User: The target is a response regulator transcription factor from Actinomycetes, and the site of interest lies around a helix near its N-terminus.

Target sequence: MIRLLVADDQRLAREGLRQLLSHEPDIAFLGAARDGAELVEMAGRLRPDVVLTDIRMPGIDGITAIRRLMAGPHCPPVIALTTFDTDAYLFGALEAGAVGFLLKDGDPDLYPAAVRAAHKGHGLIDPQVTRRLVHRYATPGPHAAAPKAPTRPTAAPDAAPAAVPELTARETQVLRLLALGRSNTEIADDLGIAAGTAKIHVSRILTKIGVRTRVQAAIYAYRTGLVEEDEQP

Starting minibinder, 85 residues: PDENSPEFKEVIRRAREQRDEVRRLLRGMEADDPFLRLMKLLLHNIEKALRERQDVRIMKHYVREFDQFLRELVAEREKWLRRRR

Modelled complex:
């Protein structure tokens, strides 16, 4: 039983998510918070396995809620819900550590799949969100680029495509499969290795390219040209 | 599930009526309608229940929840439409 907590500021959206996710035999719907403060309080009390949250909420927004969950003693994986008109919040959620991204008007069958993936320690990104994130990182803009602040050799993880230590051939293969949405098990099957070995490779890659999440690694792979935007698994 | 029971057949008939009503409402909604996403989500949930066809007690519960959600959604949308006039 995957213990799920959701957050959305619209009552009918919370009810629709409850109906969608309560029908799943492996998901226990714990409740629905109406804002970020309630989400953090309920997460501390209920200790969910997975959190699914709108990133744009009044008061304490979803980004702040994610940061507070990550700073607390219980750090459940968090899936962000987004629309195309919330790109600025999308980057904040990514930096805060969201492990998956779904569109609110996307395919509802992705929602249970994303919950299951997050519970297994993976991330699921709607491909349309991936394309938007890659485009925004590749295109300079007032919200996409901070001035180069670090002058040290240990530059920020997201700012290092020209300075990144080279991945081995195996690590490049793993990163490419990860960016195409393969699970650790699927990566292991494709490469003829144990699932635990694939997990170790993924962890090492995250460290080498200076990112914290599979989502950030997927964006890195698209930015550096290891995967084309319209390439599918 | 007893798919031949009159009670089960009736609940399936009710769910199909809900599906058809939601489909009719969707056909009348513009792409920028703020209730479009929720109406599509309701349709998805009804269609999933009809595909999975759990026992009559579970299906009755779903049909009651779909009815409540649809009534609230329509009422909120009608408030929104009146404010635009």
């Amino acid at each position: 039983m995957i213990r799920l907590l959701v957050a959305d500021d619209q009552r009918l959206a919370r009810e629709g998510l409850r109906q969608l996710l309560s029908h799943e035999p492996d998901i226990a719907f714990l409740g629905a918070a109406r804002d970020g403060a309630e989400l953090v309080e309920m997460a501390g009390r209920l200790r969910p396995d997975v959190v699914l949250t709108d990133i744009r909420m009044p008061g304490i927004d979803g980004i702040t809620a994610i940061r507070r969950l990550m700073a607390g003693p219980h750090c459940p994986p968090v899936i962000a819900l987004t629309t195309f008109d919330t790109d600025a919040y999308l980057f904040g959620a990514l930096e805060a550590g969201a492990v998956g991204f779904l569109l609110k008007d996307g395919d509802p069958d992705l929602y249970p799949a994303a919950v299951r993936a997050a519970h297994k320690g993976h991330g699921l990104i709607d491909p349309q969100v991936t394309r938007r994130l890659v485009h925004r990182y590749a295109t300079p803009g007032p919200h996409a680029a901070a001035p180069k602040a670090p002058t040290r050799p240990t530059a920020a993880p997201d700012a290092a495509p020209a300075a990144v230590p080279e991945l081995t051939a195996r690590e490049t293969q793993v990163l490419r499969l990860l960016a195409l949405g393969r699970s650790n098990t699927e990566i292991a099957d494709d490469l003829g290795i144990a699932a635990g070995t694939a997990k170790i490779h993924v962890s090492r890659i995250l460290t080498k390219i200076g990112v914290r999440t599979r989502v950030q690694a997927a964006i890195y792979a698209y930015r550096t040209g290891l995967v084309e935007e319209d390439e599918q698994p | 599930p007893d798919e031949n029971s009159p009670e089960f057949k009736e609940v399936i008939r009710r769910a199909r009526e809900q599906r058809d009503e939601v489909r009719r409402l969707l056909r009348g909604m513009e792409a920028d309608d703020p209730f479009l996403r929720l109406m599509k989500l309701l349709l998805h949930n009804i269609e999933k229940a009809l595909r999975e066809r759990q026992d009559v007690r579970i299906m009755k519960h779903y049909v009651r929840e779909f009815d409540q959600f649809l009534r609230e959604l329509v009422a909120e949308r009608e408030k929104w439409l009146r404010r635009r006039r």

What does the site offer?

Expert: The target helix runs through R11 to L20, mixing leucines and small residues with polar and charged ones. Target H23, E24, K104, D105, P108 and D109 complete the site. Every structure and effect on binding here is computed rather than measured. Each candidate is compared with the parent, the best design so far. The starting binder has no reliable pose, so its contacts are unknown.

User: Does F69→L/E72→D, in binder helix 3, hurt binding?

Expert: Yes, it hurts predicted binding. Both side chains shrink and the pose stays uncertain, leaving no contacts to explain the loss.

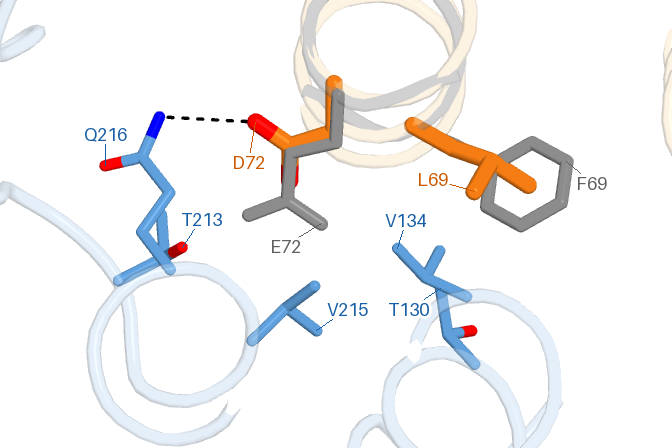
F69→L/E72→D, with the old binder overlaid on the new pose, shows old side chains in gray, new ones in orange and target T130, V134, T213, V215 and Q216 in blue. These views use one predicted model apiece and draw its polar contacts as dashes; a bond that most other predictions lack is treated as absent in the text.

User: Should F69→M/E72→L be avoided?

Expert: On this parent, yes: modelled binding drops. Trading a ring and an acid for two nonpolar chains does not settle the binder's placement.

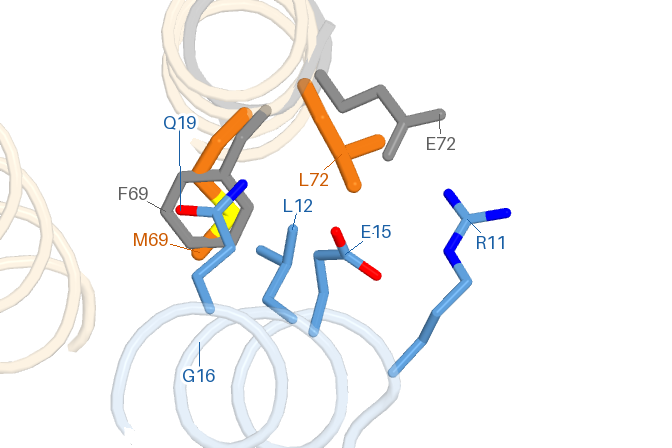
F69→M/E72→L is shown with target R11, L12, E15, G16 and Q19.

User: Is binding preserved, improved or reduced following L41→V/Y62→L, in binder helices 2 and 3?

Expert: Reduced, by prediction. Valine suits helices less well than leucine, but without a dependable pose or separate tests, neither substitution can be blamed.

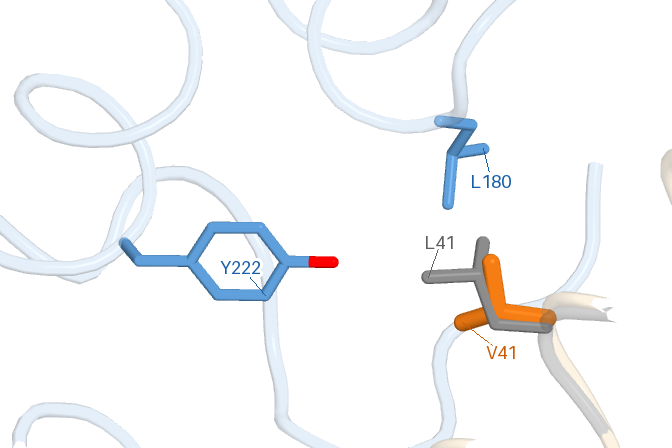
L41→V is shown with target L180 and Y222, the old binder overlaid on the new pose.

User: Does D32→E, in a binder loop, hurt binding?

Expert: Yes, computed binding weakens. The side chain keeps its charge and gains a carbon, and the unresolved pose offers no explanation.

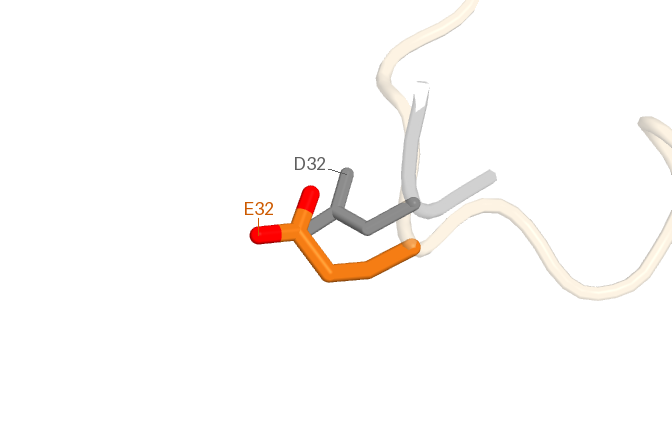
D32→E is shown with no target residue near enough to draw.

User: Should L41→H/E65→T, in binder helices 2 and 3, be avoided?

Expert: Yes, binding is expected to drop. The placement is still doubtful. Both new residues favor helices less than the old ones, which might contribute.

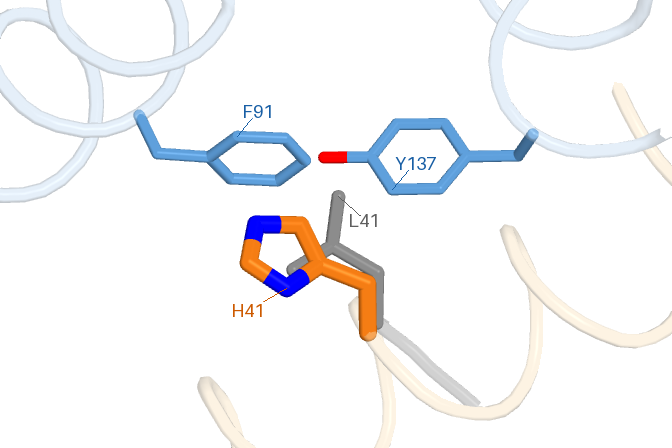
L41→H is shown with target F91 and Y137, the old binder overlaid on the new pose.

User: Is binding preserved, improved or reduced with E72→D alone?

Expert: Preserved in the model, and the parent stays. Binder D72 forms a salt bridge with target R11, so the shorter acid can reach that positive charge, though with no clear overall gain.

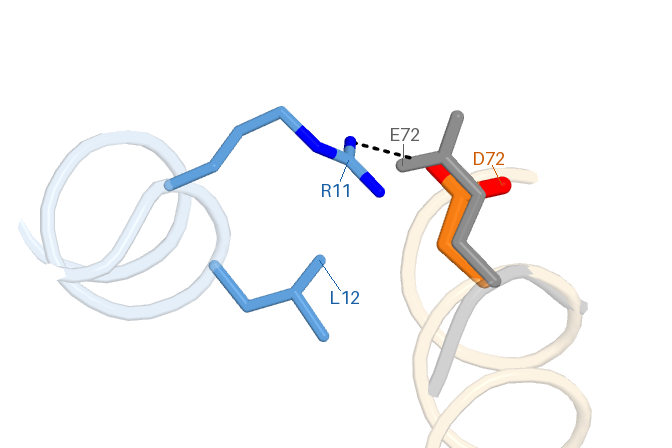
E72→D is shown with target R11 and L12.

User: Does F69→L alone hurt binding?

Expert: Yes, predicted binding falls. Leucine keeps the position hydrophobic without the ring, but no trustworthy pose emerges to show why that costs anything.

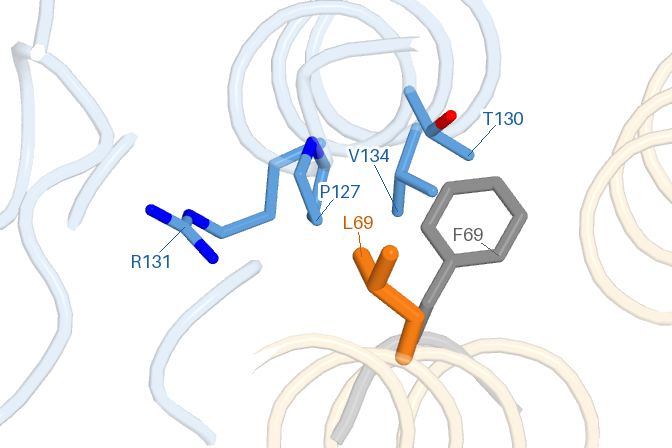
F69→L is shown with target P127, T130, R131 and V134, the old binder overlaid on the new pose.

User: Should H44→V, in binder helix 2, be avoided?

Expert: Yes, modelled binding drops, so the starting design remains the parent. Valine lacks histidine's hydrogen-bonding side chain, although with the pose undetermined, that reason is a guess.

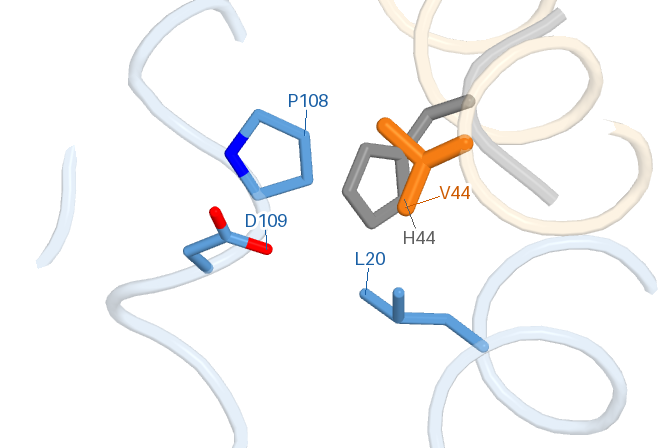
H44→V is shown with target L20, P108 and D109.

User: Is binding preserved, improved or reduced following Y62→R, in binder helix 3?

Expert: Greatly improved, the prediction says, and this candidate becomes the parent. Binder R62 rests against target H23, and helices 2 and 3 now have a defined place on the site. Arginine's long chain can pack while its positive tip may suit the surroundings of target E24. That is an inference, since R62 shows no salt bridge.

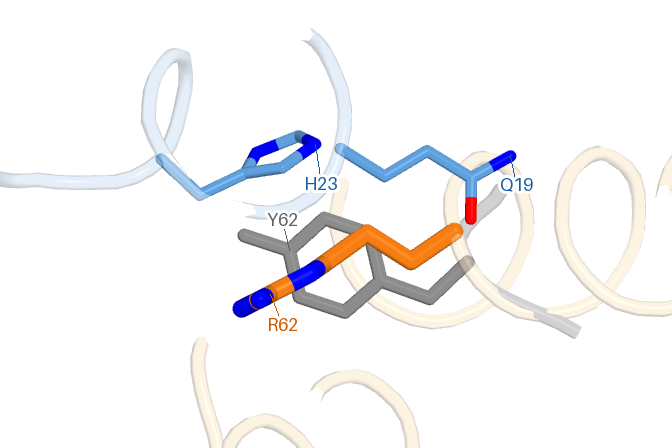
Y62→R is shown with target Q19 and H23.

User: What do binder N45 and F69 touch in this parent, and does N45→D/F69→E hurt binding?

Expert: N45 hydrogen-bonds to the backbone of target G16 and lies against Q19 and L20, while F69 covers target L12, E15 and G16. Yes, the pair hurts predicted binding severely, and the defined pose is lost. Aspartate cannot donate a hydrogen bond as asparagine does, and glutamate would bring negative charge beside a leucine and another acid. Either could be responsible.

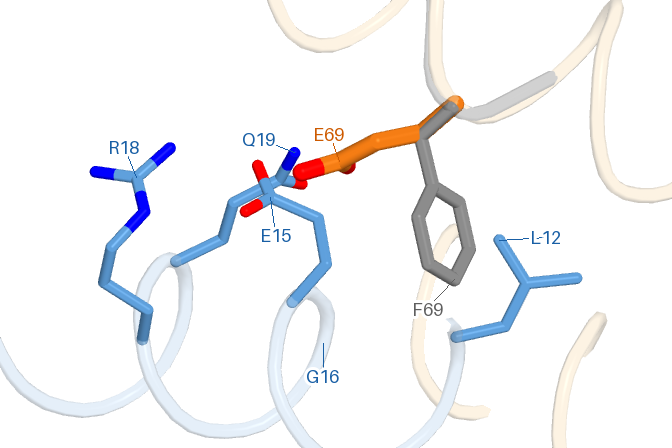
F69→E is shown with target L12, E15, G16, R18 and Q19, the candidate overlaid on the parent's pose.

User: Should R37→Q/L41→N be avoided?

Expert: Binder R37 touches target K104 and D105, despite sharing K104's charge, and binder L41 nestles against target G16, L20 and P108. Yes, computed binding drops sharply, and the binder can no longer be placed reliably. A polar asparagine on that nonpolar patch is a plausible cause, but neither substitution is tested alone.

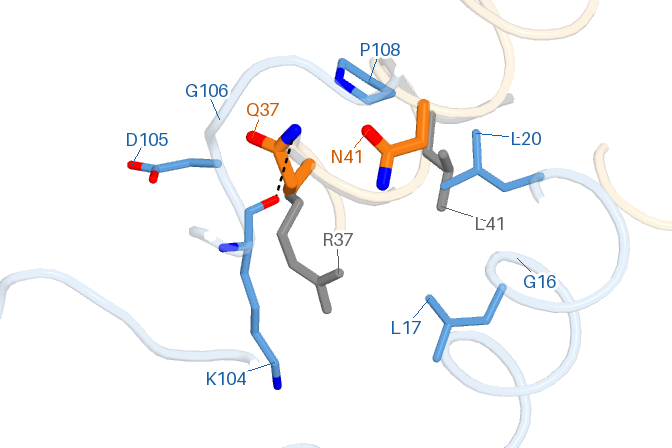
R37→Q/L41→N is shown with target residues including G16, L20, K104, D105 and P108.

User: Binder R62 contacts target H23. Is binding preserved, improved or reduced following R62→Q?

Expert: Reduced in the model. Binder Q62 still meets H23, and binder L73 gains contact with target L12, so the contacts do not explain the decline. Arginine's charge or reach may matter, which would fit its advantage over both tyrosine and glutamine.

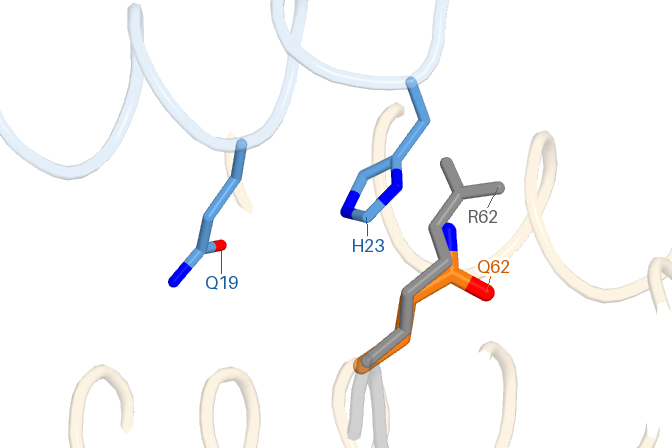
R62→Q is shown with target Q19 and H23.

User: Does L38→V/N45→Q hurt binding?

Expert: Binder L38 sits on target L12 and A13, and binder N45 bonds to the target's G16 backbone. Yes, predicted binding suffers badly. V38 keeps L12 but loses A13, while Q45 still touches target Q19 and L20 but bonds to the Q19 backbone instead. Other contacts shift too: binder F66 leaves target Q19, binder F69 reaches it, and binder E65 hydrogen-bonds to target H23. Shortening one side chain while lengthening the other probably disturbs how the helices sit, and the new contacts do not compensate.

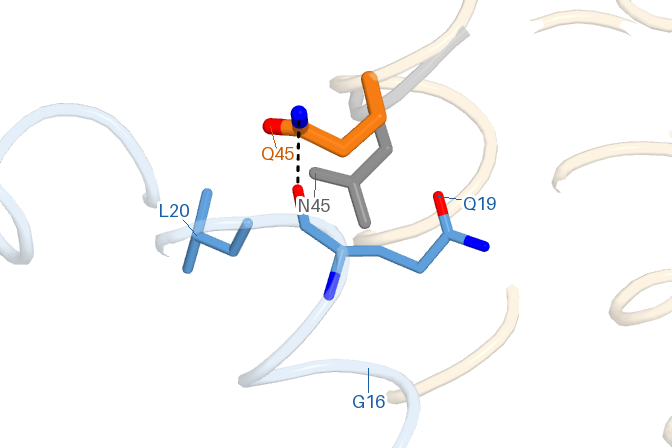
N45→Q is shown with target G16, Q19 and L20.

User: Binder R37 lies against target K104 and D105. Should R37→E be avoided?

Expert: Not necessarily; it is predicted to be neutral, and the parent keeps arginine. E37 touches the same pair, now with its like charge near D105 instead of K104. Binder L73 gains target L12, while binder E65 loses a backbone hydrogen bond with target Q19. Either charge at position 37 faces one attractive and one repulsive neighbor, which may explain the tie.

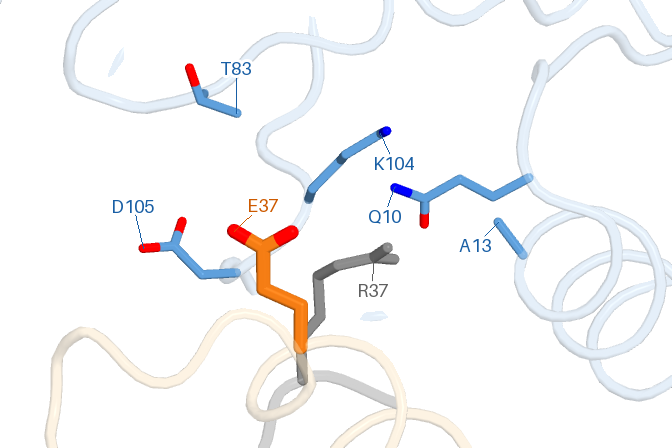
R37→E is shown with target Q10, A13, T83, K104 and D105.

User: Is binding preserved, improved or reduced following F69→L/E72→D on the parent carrying R62?

Expert: Binder F69 covers target L12, E15 and G16, and binder E72 forms a salt bridge with target R11. Predicted binding improves, and this candidate becomes the parent. L69 keeps L12 and E15 but leaves G16, while D72 retains the salt bridge and adds contact with L12. Binder L73 and E76 also reach target L12, and binder E65 settles against target Q19.

The smaller side chains may let helix 3 close in around L12, though neither is tested alone on this parent. The same pair weakens modelled binding in the starting design, so its benefit appears to depend on R62.

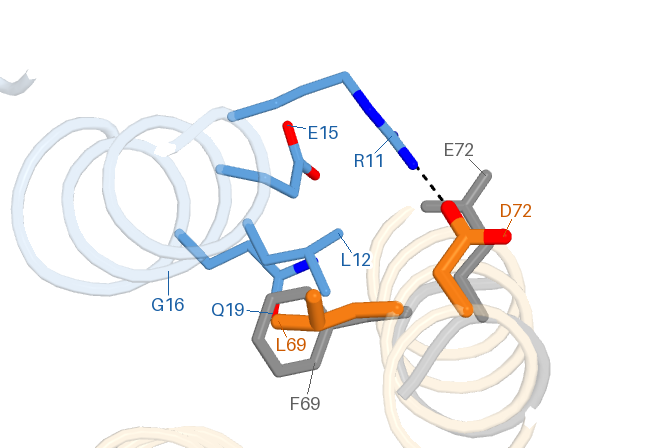
F69→L/E72→D is shown with target R11, L12, E15, G16 and Q19.

User: Which design is best overall?

Expert: The one carrying Y62→R/F69→L/E72→D. It has a confidently modelled interface and far better predicted binding than the start.

Its sequence: PDENSPEFKEVIRRAREQRDEVRRLLRGMEADDPFLRLMKLLLHNIEKALRERQDVRIMKHRVREFDQLLRDLVAEREKWLRRRR

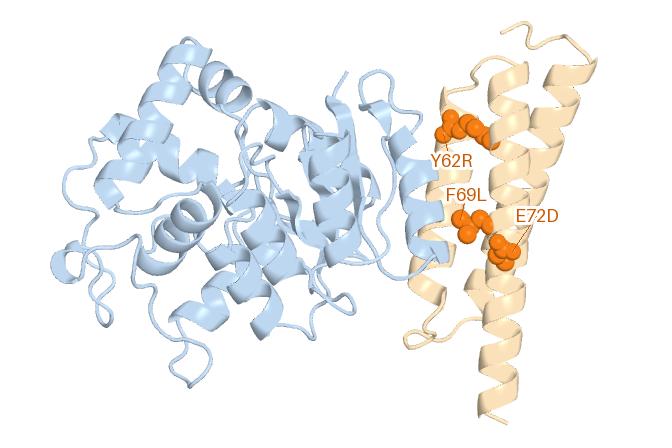
The whole final complex shows the target in pale blue, the binder in pale orange and side chains that differ from the start as orange spheres.

User: What does this target want from a binder?

Expert: The predictions favor two helices laid over the target's nonpolar patch, with polar partners around its rim. The clearest preference is arginine at binder position 62, beside target H23. With that present, they favor leucine at 69 together with aspartate at 72, packing around target L12 and pairing with R11.

On binder helix 2, they favor keeping leucine at 38 for target L12 and A13, leucine at 41 for target G16, L20 and P108, and asparagine's short amide at 45 for the G16 backbone, though that evidence comes from paired substitutions. At the modelled rim, binder H44 hydrogen-bonds to target D109, and binder K48 and E65 form salt bridges with target E24 and R18, respectively. Binder position 37 tolerates either charge.

The predictions disfavor acids at binder positions 45 and 69 together, polar replacements at 41 in the pairs tried, and shortening 38 while lengthening 45. They also favor revisiting substitutions once a binder has a defined pose, since a pair that loses on one parent can win on another.